The target is the DUF305 domain-containing protein from Stenotrophobium rhamnosiphilum.

Target sequence: MKEKFMKPFKRNLALIGLAVGIGMPLYASADSSSDSTKATGPTTVSKDDIEFLGKAAQADMTEVQAATIASSRALTTEAKSLATSAKTDHEVNNTDLRAIAATKGVVLPTRLDSKHQKELDNLQKVDAKKFDAAYAEVVKDSHEDAVDLFEKTAKKSKDADIQTYAKNTLPTLKQHLDMAKRLDEKS

Starting minibinder: MLTRAEYRALVERLLERAERHSESSRQARAVEALRAVFDDLDSARQPEHLADYLERFMRRQGIPVSD

All structures and binding effects here are predicted by computer, not measured.

## Mutant 1

Problem: What do Arg26→Asn in binder helix 2 and Phe57→Thr in helix 3 do together?

Solution: Computed binding goes down sharply, and no reliable pose emerges. Arg26 only grazes target Pro42, whereas Phe57 packs against target Thr103. Losing the ring is the likelier cause, though the changes are not tested separately.

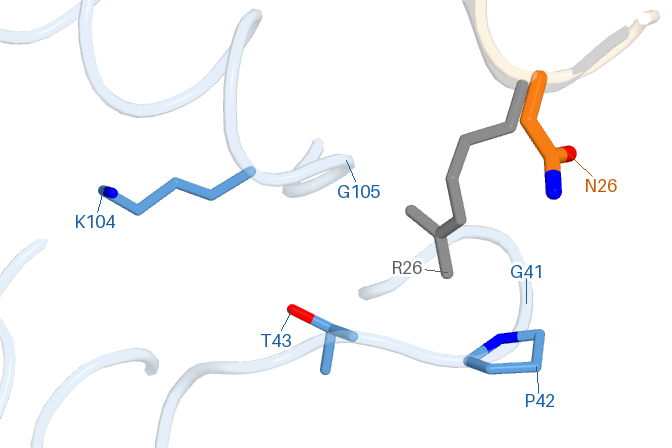
Arg26→Asn, overlaid on the earlier pose near target Pro42 and Gly105, with the old side chain gray, the new one orange and the target blue. Throughout, dashed lines are the polar contacts of just the one model drawn; the text goes by what most predictions agree on, which may be fewer bonds.

## Mutant 2

Problem: How does the starting design take Arg56→Leu, in helix 3?

Solution: Computed binding goes down, leaving the pose uncertain. Arg56 barely reaches target Asp161, but leucine may forfeit a useful attraction to that acid.

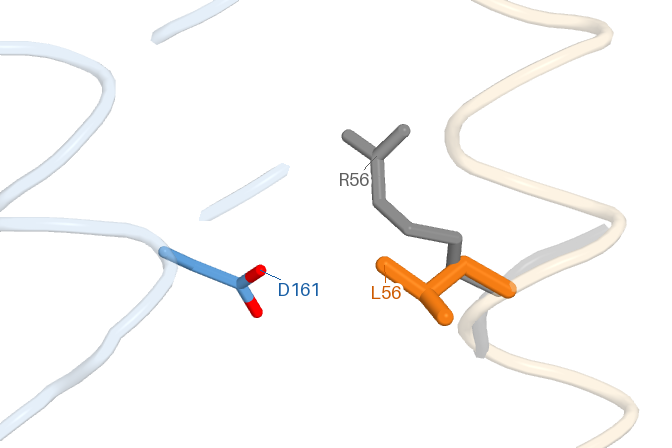
Arg56→Leu, overlaid on the earlier pose beside target Asp161.

## Mutant 3

Problem: What follows from Arg60→Lys, further along helix 3?

Solution: Computed binding goes up sharply, and this becomes the working design. Arg60 forms a salt bridge with target Asp161 but lies close to the like-charged target Lys104. Lys60 makes no lasting contact, and in the shifted pose binder Arg56 pairs with Asp161 instead. The gain may come from easing repulsion while keeping a partner for the acid.

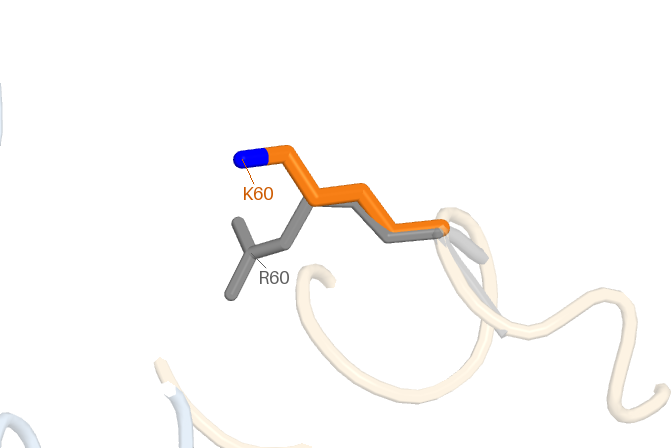
Arg60→Lys, with the old binder overlaid on the new pose and no target residue close enough to draw.

## Mutant 4

Problem: What happens with Ala36→Val in helix 2 and His49→Phe in helix 3?

Solution: Computed binding goes down steeply, with no dependable pose. Ala36 just brushes target Arg98, while His49 packs against target Asp96 and hydrogen-bonds to it. Phenylalanine cannot make that bond, a plausible cost, although valine's lower helix propensity could contribute.

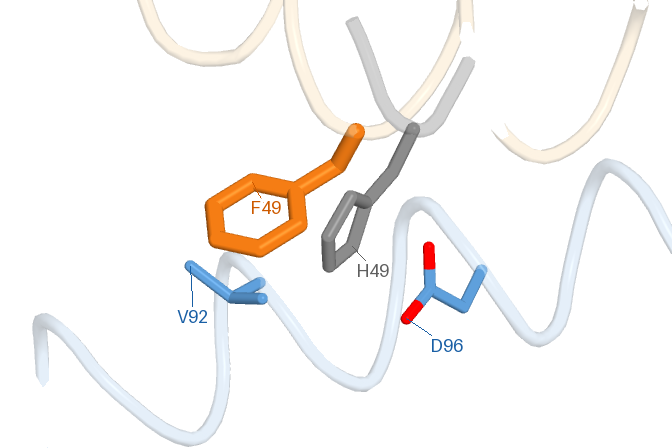
His49→Phe near target Val92 and Asp96.

## Mutant 5

Problem: And if the only change is His49→Arg?

Solution: Down goes computed binding. Arginine keeps the packing on target Asp96 and replaces the hydrogen bond with a salt bridge. The pose shifts, bringing binder Gln46 against target Val92. The contacts alone do not explain the loss; perhaps the compact histidine fits better.

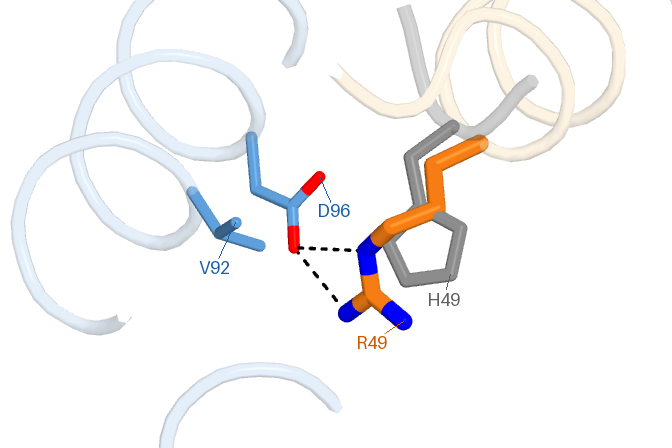
His49→Arg beside target Val92 and Asp96.

## Mutant 6

Problem: What is the effect of Arg13→Ala in helix 1 with Arg56→Asn in helix 3?

Solution: The pair sends computed binding far down. Position 13 has no steady target contact either way, but Asn56 loses the salt bridge to target Asp161. The binder moves, and its Leu41 meets target Thr95. As with leucine at 56, the missing positive charge is a reasonable suspect.

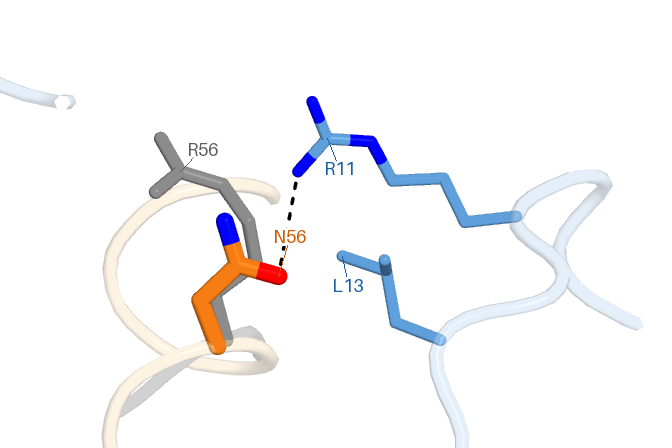
Arg56→Asn near target Arg11 and Leu13, with the old binder overlaid on the new pose.

## Mutant 7

Problem: How do Arg13→Pro and Arg20→Tyr, both in helix 1, fare?

Solution: Computed binding goes down heavily, and the pose is unresolved. Neither arginine holds the target, so lost contacts offer no explanation. Proline disrupts helices and may disturb the binder's fold.

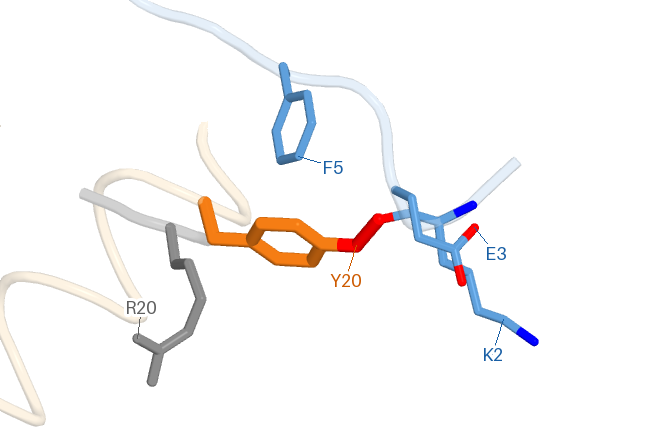
Arg20→Tyr near target Lys2, Glu3 and Phe5.

## Mutant 8

Problem: What comes of Ala28→Arg and Ala30→Gln in helix 2?

Solution: Computed binding goes up, and both changes join Lys60 in the working design. Ala30 hardly touches target Ala102. In a shifted pose, Gln30 hydrogen-bonds to the backbone of target Ala102 and Thr103 and packs on Ala102 and Gly105. A long amide suits the exposed backbone at this helix end. Position 28 has no steady contact before or after, so glutamine probably matters more, though it is not isolated.

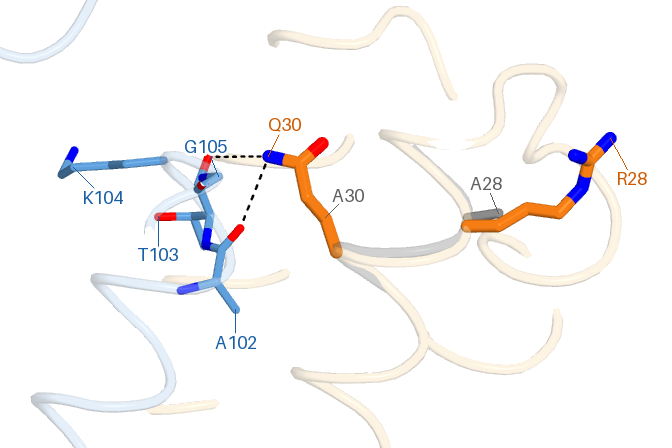
Ala30→Gln and Ala28→Arg, with target Ala102 through Gly105.

## Mutant 9

Problem: What does Tyr53→Phe do in helix 3?

Solution: Computed binding goes down by a wide margin. Tyr53 packs on target Asp96, Ala99 and Ile100; phenylalanine keeps Ala99 and Ile100 but trades Asp96 for Thr103. As the binder shifts it finds some new packing, but its Gln30 loses the Ala102 backbone bond and Gly105 contact, and its Arg56 loses Asp161. The hydroxyl may help position the whole interface, although no hydrogen bond from it is seen.

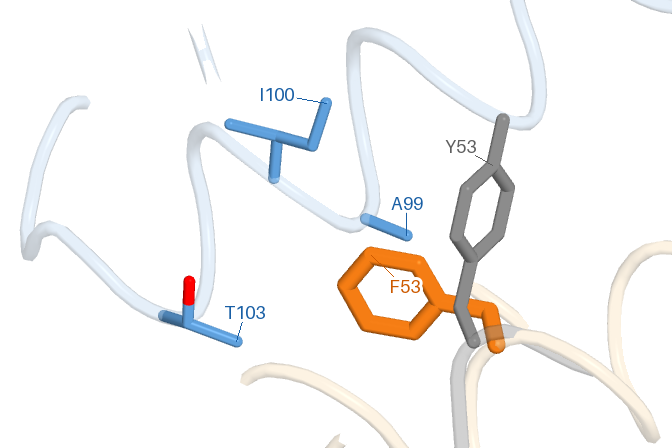
Tyr53→Phe by target Ala99, Ile100 and Thr103, with the old binder overlaid on the new pose.

## Mutant 10

Problem: Where does Leu50→Phe, also in helix 3, leave the design?

Solution: Computed binding goes far down, without a trustworthy pose. Leu50 makes only glancing contact with target Ala99, which explains little. A bulkier ring may crowd the interface or the binder's core.

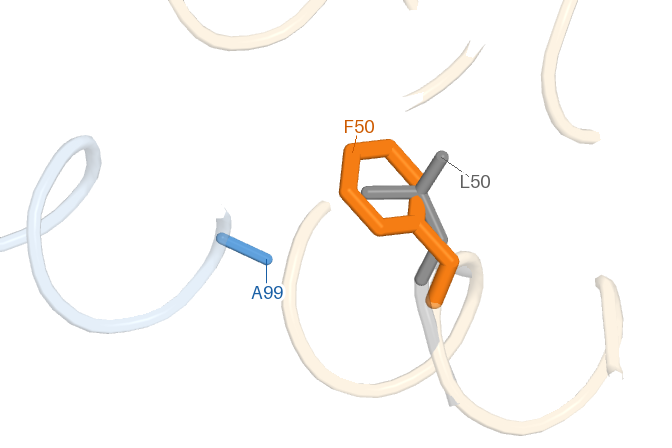
Leu50→Phe, overlaid on the earlier pose near target Ala99.

## Mutant 11

Problem: What if Tyr53→Phe is paired with Arg29→Glu in helix 2?

Solution: Computed binding goes down sharply. Arg29 has no steady contact, and Glu29 merely skims target Tyr27. Phe53 again trades target Asp96 for Thr103. In the shifted pose, binder Gln30 loses its Ala102 bond and Gly105 contact, and binder His49 packs on Val92 instead of Asp96. The pattern resembles Phe53 alone.

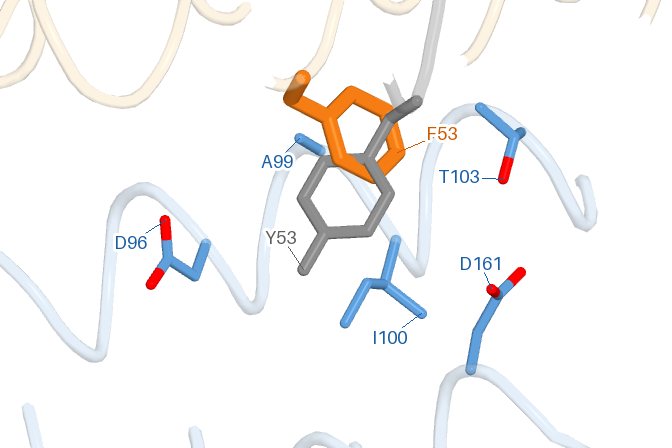
Tyr53→Phe among target Asp96, Ala99, Ile100 and Thr103.

## Mutant 12

Problem: What results from Phe57→Lys in helix 3?

Solution: Computed binding goes down a long way, and no pose is convincing. Phe57 lays a broad nonpolar face on target Thr103, which a flexible, charged lysine is unlikely to reproduce. This fits the earlier mutant carrying threonine here.

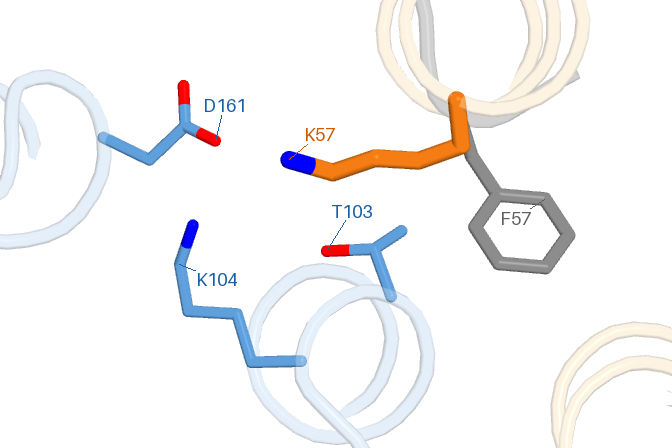
Phe57→Lys, overlaid on the earlier pose near target Thr103, Lys104 and Asp161.

## Mutant 13

Problem: How do His49→Arg and Tyr53→Phe behave in combination?

Solution: Together they take computed binding far down. Arg49 forms a salt bridge with target Asp96 and packs on Val92, while Phe53 moves from Asp96 toward Thr103. Binder Gln30 again loses its Ala102 bond and Gly105 contact, and binder Arg56 loses Asp161. The new salt bridge apparently cannot compensate.

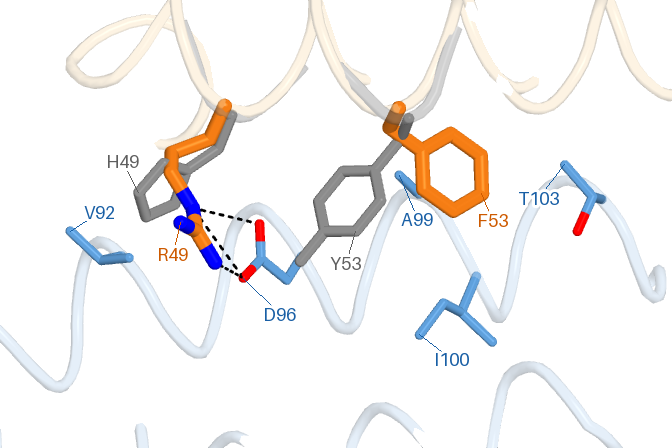
Tyr53→Phe and His49→Arg near target Val92, Asp96 and Thr103, with the old binder overlaid on the new pose.

## Mutant 14

Problem: What about Tyr53→Phe with Met58→Arg, both in helix 3?

Solution: Computed binding goes down greatly, and the binder cannot be placed reliably. Met58 has no lasting target contact, while Tyr53 rests on target Asp96, Ala99 and Ile100. Phe53 is costly by itself, so any additional effect of arginine is unclear.

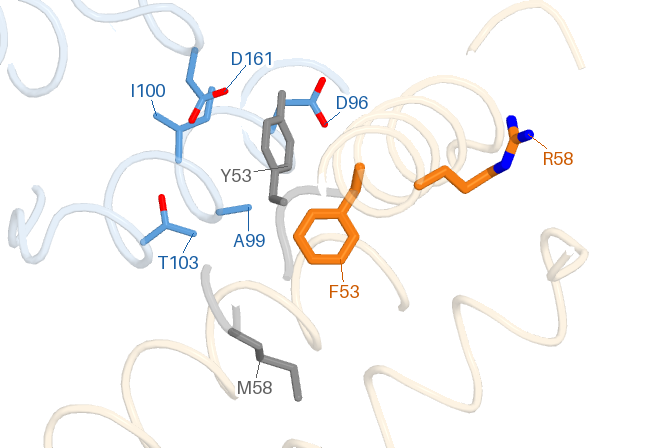
Tyr53→Phe and Met58→Arg, overlaid on the earlier pose with target Asp96, Ala99 and Ile100.

## Mutant 15

Problem: What do Arg26→Gln and Ala36→Met do in helix 2?

Solution: Computed binding stays about level, and neither change is kept. Position 26 goes from grazing target Pro42 to grazing Gly105, and position 36 still barely meets Arg98. Binder Arg45 gains packing and a hydrogen bond with target Thr95, without evident benefit. Both altered positions seem peripheral.

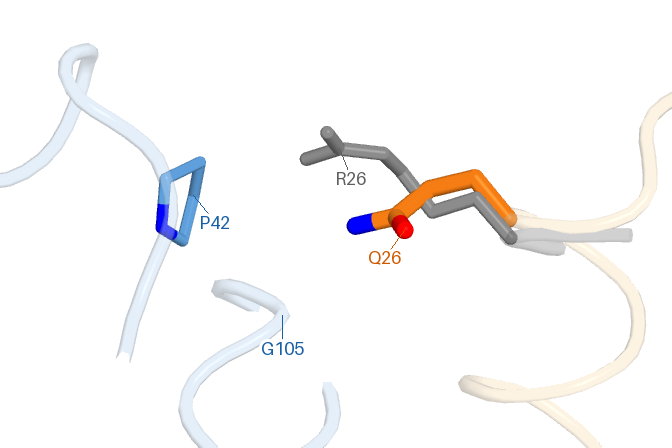
Arg26→Gln near target Pro42 and Gly105.

## Mutant 16

Problem: How does the working design respond to Leu34→Tyr in helix 2?

Solution: Computed binding goes down substantially. Leu34 packs on target Ala99, Ala102 and Thr103. Tyrosine still packs on the alanines and hydrogen-bonds to Thr103 and the Ala99 backbone, but loses the Thr103 packing. A snug nonpolar fit appears to matter more here than added hydrogen bonds.

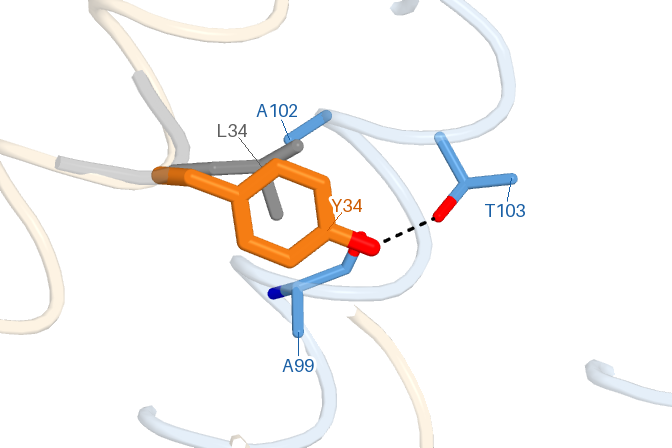
Leu34→Tyr against target Ala99, Ala102 and Thr103.

## What the target wants

The best design is mutant 8, carrying Ala28→Arg, Ala30→Gln and Arg60→Lys. Its computed binding is far above the start, and its interface is confidently predicted.

Final sequence: MLTRAEYRALVERLLERAERHSESSRQRRQVEALRAVFDDLDSARQPEHLADYLERFMRKQGIPVSD

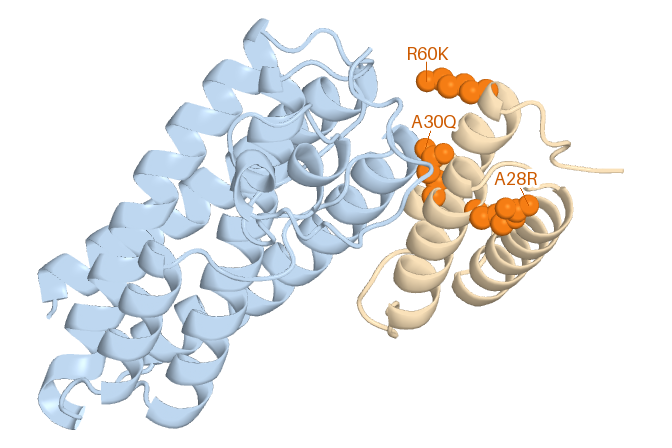
The final complex, with the target pale blue, the binder pale orange and the side chains that differ from the start as orange spheres.

The predictions favor close packing along the target helix from Asp96 to Thr103, supplied by the binder's leucine at 34, tyrosine at 53 and aromatic ring at 57. Around these, they favor histidine at 49 for target Asp96, arginine at 56 for target Asp161, and glutamine at 30 for the target backbone at Ala102 and Thr103. Binder Val37 and Asp40 meet target Arg98, and binder Arg45 pairs with target Glu91, though these positions are untested.

The predictions argue against arginine at binder position 60, near target Lys104, where lysine does much better. They also disfavor larger rings at 34 and 50, removing the hydroxyl at 53 or the charge at 56, lysine at 57, and probably proline in helix 1. A new hydrogen bond or salt bridge is not enough to raise computed binding when it unsettles the surrounding fit.